The target is tRNA (Cmo5U34)-methyltransferase from Planctomycetaceae.

Target sequence: MSFNRIAPYFERLEKIAFNNQMQCCRTAFLSELPCVKKVALIGEGDGRFLVELLKENKFEKIHYIDSSEKMLELARKRLQKFSSNELSLVEFFHCDLMSESMPCQNYDLVVTNFFLDLFNEQGLKKSISKIAAACEETAIWLYADFQISSGLLPRVRSLAWMKVMYVFFRVVAKIQSRSLIDPAEILESKGFQLRALREFQRGLMKAELRQRI

Starting minibinder sequence: SRFDIERFRSRPFTEEQVKERFRDFLRGPADPGSSPEDKARAVAQIVQRLRDEGTAEARHYLYLFVLLAAAALFNGRPREALALADEIFADD

Predicted starting complex, target first:
């Protein structure tokens, strides 16, 4: 199954799963961003964050980077209501950062929403190193991610259904805890220190604003 | 044993096998074909393999499956999650 076929369903699925909480997580620190020149949005998806970012009117150039042509198409369609001046700020790149270089250098702001939590340890180190090398010395890294642990597993009420779901989330949390380094440690190793943190859905999701020093 | 982890890891899953195992998980205990625990374990090992594969497509499948499981478990909406999964997987 190609990801391009499932891309249009993510907004509906996010609403079923979490109502607006994933979007609240993405936009948690948006109003706190300074005016900067060059922004990289990486793996952002169907343009829901981009629309909110453009409303801030704080940026000169936005590079929208995604490995999915369908997500780029959905994002472009979502922007059709914007003025030509606002649209001129946005440039789209079809790029998979596991196999390709960042399209530009000297980014002042990088945004990775629900992107880093999809990697294993090797992929995470590779992705963060590649992105960080394209950033300015004082860049900001803004991200939202899932953080799954056994202490945050939801409870189901039917006996048999509860057992199935509990086992599933225990295995997923165990796999994640055994094979992944928290992105925070790798980001700190590249100079991106925590400035603000907010949790959503009882700690299932977090948003972080990090400043490079 | 119910799961031989080495045999499971040594054989690639087809797209149809992935879809069917996840549908079975979303149907939950009403399915008489296997225990709920066995279904959940099978899906969780597919999730582990997708993450370890490391391709962009595997990461996108992982994201989809995390959201479907969350819809079924976290917000108590297993029927809505199943209906949407059926719609997504039927689009072939």
């Amino acid at each position: 199954m190609s990801f391009n076929r499932i891309a249009p369903y993510f907004e509906r699925l996010e609403k079923i799963a979490f109502n607006n909480q994933m979007q609240c997580c993405r936009t948690a620190f948006l109003s706190e961003l300074p005016c900067v020149k060059k922004v990289a949005l990486i793996g952002e998806g169907d343009g829901r964050f981009l629309v909110e970012l453009l409303k801030e009117n704080k940026f000169e150039k936005i590079h929208y980077i995604d490995s999915s042509e369908k997500m780029l198409e959905l994002a472009r369609k979502r922007l059709q209501k914007f003025s030509s001046n606002e649209l001129s700020l946005v440039e789209f790149f079809h790029c998979d950062l596991m196999s390709e270089s960042m399209p530009c250098q000297n980014y002042d702001l990088v945004v990775t929403n629900f992107f880093l939590d999809l990697f294993n340890e090797q992929g995470l180190k590779k992705s963060i190193s590649k992105i960080a090398a394209a950033c300015e010395e004082t860049a900001i890294w803004l991200y939202a991610d899932f953080q799954i642990s056994s202490g945050l597993l939801p409870r189901v009420r039917s006996l048999a259904w509860m057992k199935v779901m509990y086992v599933f989330f225990r295995v997923v949390a165990k796999i994640q805890s055994r094979s992944l380094i928290d992105p925070a440690e790798i980001l700190e190793s590249k100079g991106f220190q925590l400035r603000a943190l907010r949790e959503f859905q009882r700690g299932l999701m977090k948003a972080e604003l990090r400043q490079r020093i | 044993s119910r799961f031989d982890i080495e045999r499971f890891r040594s054989r690639p899953f087809t797209e149809e096998q992935v879809k069917e195992r996840f549908r079975d998980f979303l149907r939950g205990p009403a399915d008489p074909g296997s225990s709920p625990e066995d279904k959940a374990r099978a899906v969780a090992q597919i999730v582990q393999r997708l993450r370890d594969e490391g391709t962009a497509e595997a990461r996108h499948y992982l994201y989809l499956f995390v959201l479907l499981a969350a819809a079924a478990l976290f917000n108590g909406r297993p029927r809505e999650a199943l209906a949407l999964a059926d719609e997504i997987f039927a689009d072939d």

All structures and outcomes here are computed predictions, not measurements.

The first variant, F74->Y, is a far better predicted binder than the starting design. On binder helix 4, F74 lies against target F18 and P154. Tyrosine keeps both contacts and adds a hydrogen bond to target Q201, so the gain plausibly comes from giving a well-placed ring a polar tip. This becomes the working design.

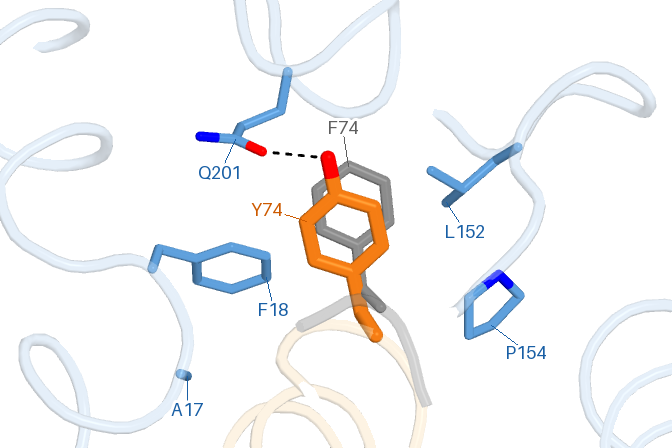
F74->Y near target F18, P154 and Q201, with the old side chain gray, the new one orange and target residues blue. In every panel, a dashed line is a polar contact in that particular model; some don't hold up in repeat predictions, and the text doesn't count them.

A44->E + V66->R is a poorer predicted binder than the working design and is dropped. On helix 4, V66 has no steady target partner, whereas arginine forms a salt bridge with target D117. On helix 3, glutamate loses alanine's contact with target V171, and binder F25 and P29 also lose packing. These losses may outweigh the bridge in this setting.

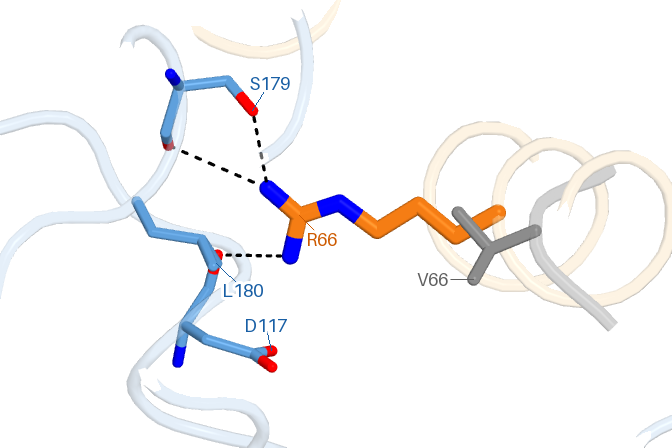
V66->R with target D117, S179 and L180.

With L67->E + I88->V, the design is a far poorer predicted binder, and no reliable complex emerges. Binder L67 sits among target F10, L13, E14, F18 and M22, while I88 on helix 5 touches target I6 and Y9. Burying a charge in the largely hydrophobic pocket around position 67 is the likelier problem, though neither change is tested alone.

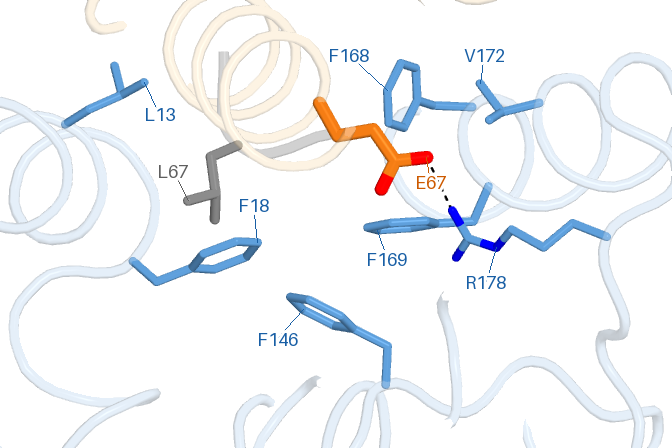
L67->E with target L13, F18, F146 and F168.

F25->V + P29->L, both on helix 2, leaves predicted binding about the same and is not kept. Binder F25 rests on target V164 and F168, and P29 on target A160 and W161. Neither replacement makes lasting contact, which suggests that this packing is dispensable.

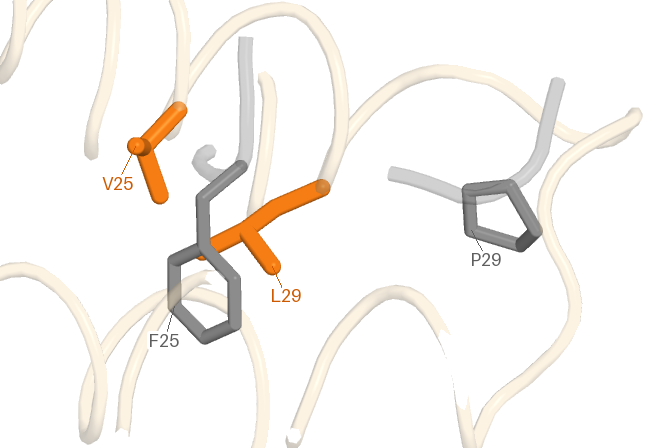
F25->V + P29->L, with the old binder laid onto the new pose and no target residue close enough to draw.

P29->D + L67->V is a far poorer predicted binder and cannot be placed on the target with confidence. Since the preceding variant tolerates losing binder P29, suspicion falls on position 67, where valine is shorter than leucine and less suited to a helix. The new charge at position 29 may also contribute.

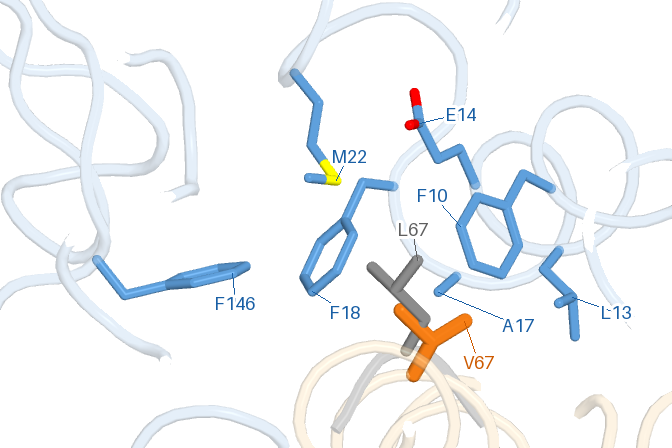
L67->V among target F10, L13, F18 and M22.

P36->L + H60->A gives a better predicted binder, and both changes join the working design. On helix 3, leucine keeps proline's contact with target V164. On helix 4, alanine gives up histidine's hydrogen bond to target S67 but touches target S2 as well as F3. Binder E57 and L64 take over from E15 and K19 against target M1. A small residue at 60 may let the target's N-terminus settle closer, although L36 could share the credit.

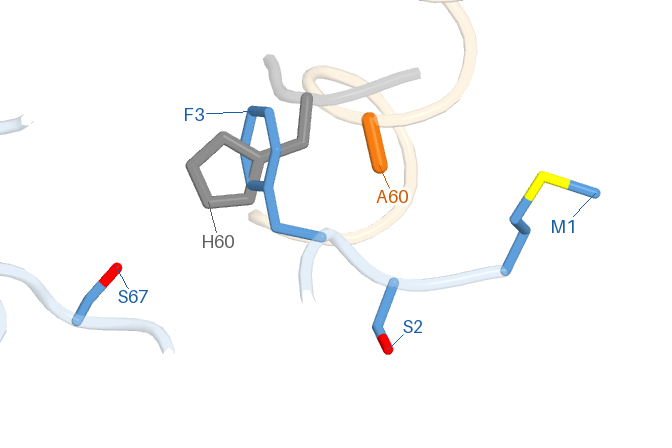
H60->A with target M1, S2, F3 and S67.

The variant L26->Y + A71->E is a far poorer predicted binder, with no dependable binding mode. Binder L26 on helix 2 has no steady target contact, but A71 on helix 4 fits against target I16 and A17. That nonpolar spot probably cannot take glutamate's size and charge, though the tyrosine might also disturb the binder's fold.

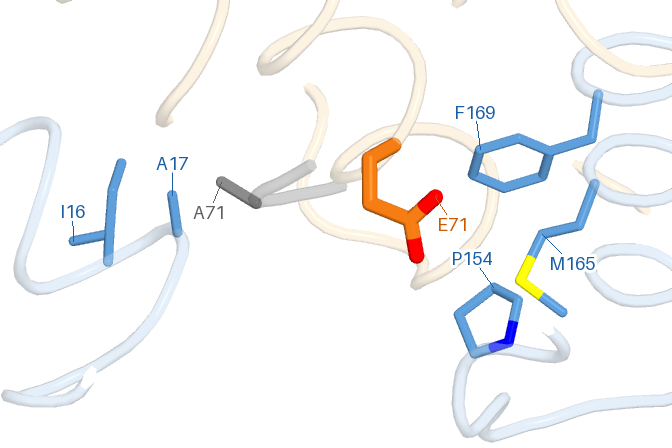
A71->E near target I16 and A17, with the variant laid onto the earlier design's pose.

A60->R + Y74->F also yields a far poorer predicted binder whose placement is uncertain. Phenylalanine undoes the earlier gain, removing the hydroxyl that bonds to target Q201. The starting design docks with F74, however, so arginine crowding target S2 and F3 probably adds to the damage.

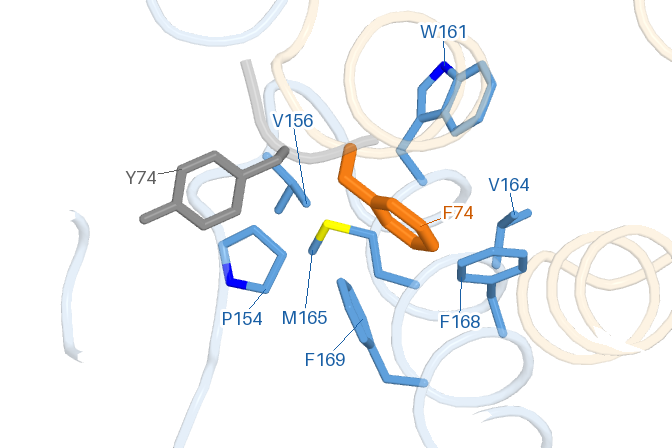
Y74->F near target P154, M165 and F168, with the variant laid onto the earlier design's pose.

Tried again on the present working design, A44->E + V66->R is a better predicted binder and is carried forward. Binder R66 again pairs with target D117, but now also lies along target F146, V172 and I175. Binder E44 forms a salt bridge with target R170 and touches V171 and K174. Both side chains thus use their charged ends and their nonpolar stems. Only L36 and A60 distinguish this variant from the earlier attempt, so they presumably alter how the binder sits.

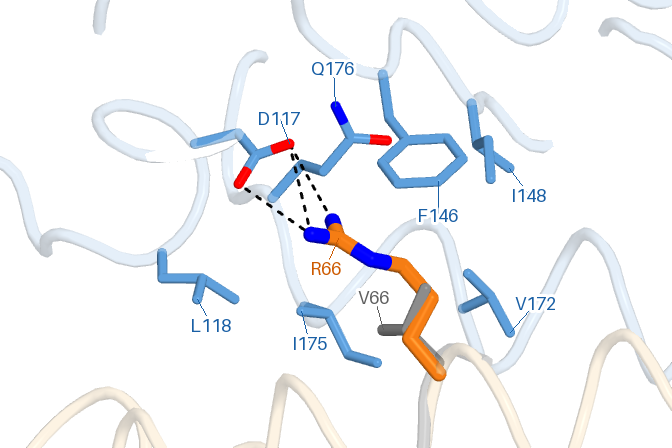
V66->R with target D117, F146, V172 and I175.

E15->Q + L84->I is a far poorer predicted binder than this new working design. On helix 2, glutamine loses the hydrogen bond to the backbone of target M1. On helix 5, isoleucine keeps target Y9, R12 and L13 but loses I16, and binder L64, F65 and L67 shed contacts too. Isoleucine's branching may unsettle the packing, but these modest differences do not fully explain so large a drop.

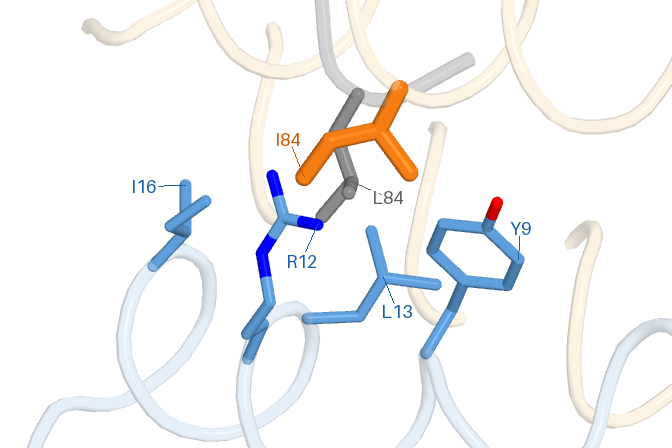
L84->I against target Y9, R12, L13 and I16.

Making A40->R + L64->Y produces a far poorer predicted binder, without a trustworthy pose. Binder A40 on helix 3 only grazes target V167, R170 and V171, while L64 on helix 4 nestles against target M1, I6 and L13. Tyrosine may be too bulky there, or arginine may be repelled by target R170; the pair cannot tell these apart.

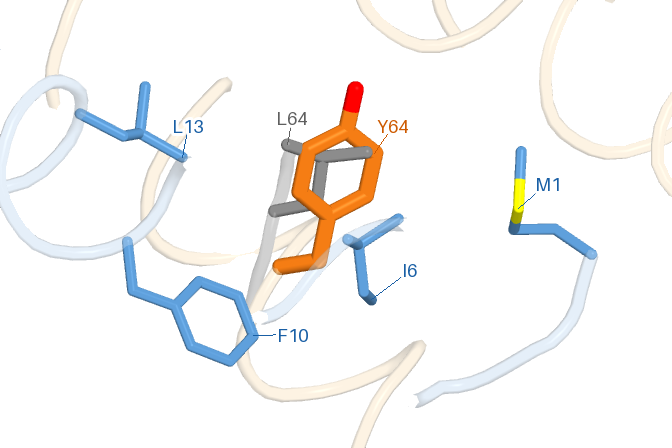
L64->Y with target M1, I6, F10 and L13.

A70->M + Y74->I, both on helix 4, is a poorer predicted binder. Methionine reaches further than alanine, to target F146, V172, Q176 and L204. Isoleucine, however, only brushes target L152 and L204, where tyrosine lies against F18, F168, F169 and L204. Losing the ring from this aromatic cluster seems to cost more than any gain from methionine.

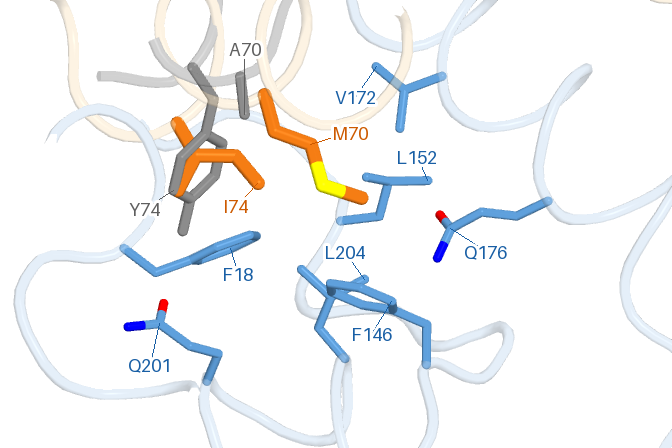
A70->M + Y74->I with target F18, F146, L152 and L204.

With R41->Y + D52->T, the design is neither a better nor a poorer predicted binder, and the working design stays. Before and after, these helix 3 positions only skim target R170 and N120 respectively, so they appear peripheral.

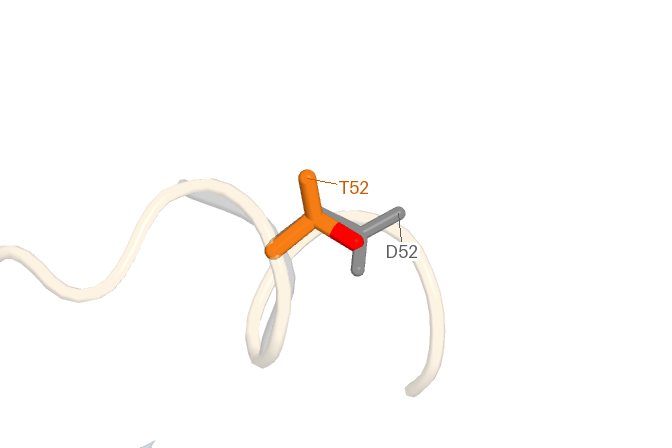
D52->T, with no target residue near enough to be drawn.

E44->K + R66->M makes a poorer predicted binder. Lysine loses the salt bridge to target R170 and puts a positive charge beside target K174. Methionine still touches target F146 but loses V172 and I175 and cannot pair with D117. Charge matching appears to matter here, although the two effects are not separated.

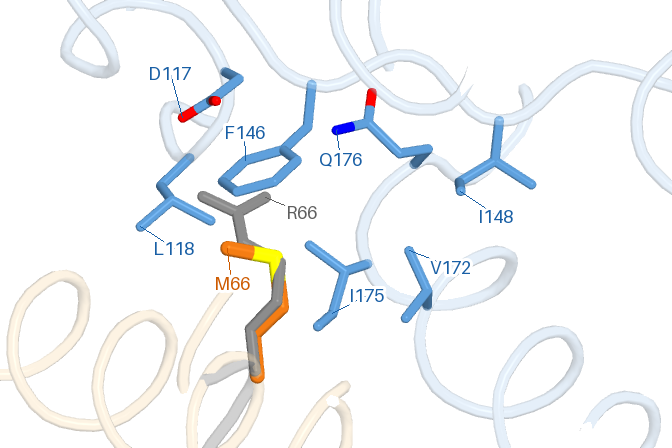
R66->M with target D117, F146, V172 and I175.

L36->I + E37->R, on helix 3, is a far poorer predicted binder, and the pose shifts. Isoleucine keeps target V164 and trades V167 for F168. Arginine loses glutamate's salt bridge to target R170 and finds no steady partner, and binder E44 loses its bridge to R170 as well. Reversing the charge beside that target arginine is the likelier cause, though isoleucine may contribute.

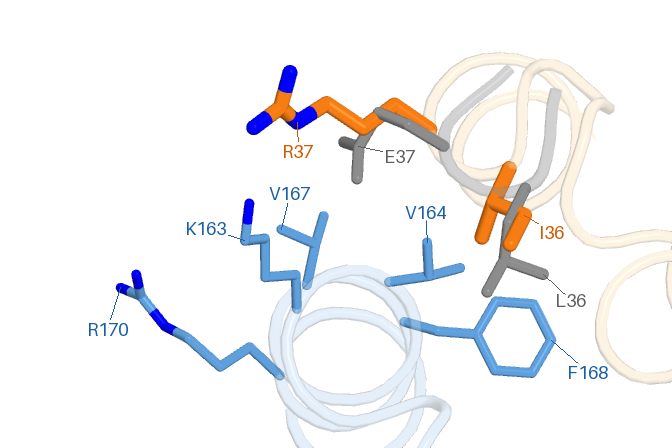
L36->I + E37->R with target V164, V167, F168 and R170.

The best design overall carries P36->L + A44->E + H60->A + V66->R + F74->Y. It is a far better predicted binder than the start, with a confidently modelled interface.

Final sequence: SRFDIERFRSRPFTEEQVKERFRDFLRGPADPGSSLEDKARAVEQIVQRLRDEGTAEARAYLYLFRLLAAAALYNGRPREALALADEIFADD

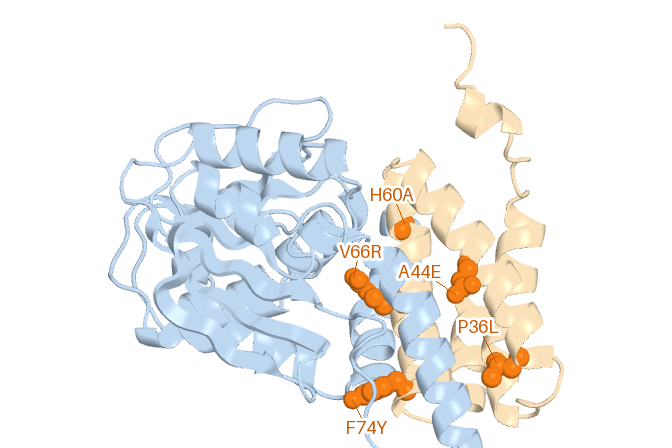
The final complex, with the target pale blue, the binder pale orange and side chains that differ from the start as orange spheres.

Against this target, the predictions favor a largely hydrophobic face on binder helix 4: leucines at 64 and 67 against the patch around target L13, small residues at 60 and 71, and tyrosine at 74 beside target F18 and F168. Only that tyrosine's benefit is shown by a lone change. On helix 5, L84 and I88 extend the packing across target Y9 and L13.

Around this core, the predictions favor complementary charges: glutamates at binder 37 and 44 facing target R170, and arginine at 66 reaching target D117. The E44 and R66 pair helps only once L36 and A60 are present. Binder positions 25, 29, 41 and 52 appear more tolerant. The paired changes argue against acidic residues at 67 or 71, bulk at 40, 60 or 64, beta-branched residues at 67, 74 or 84, and positive charge facing target R170 and K174.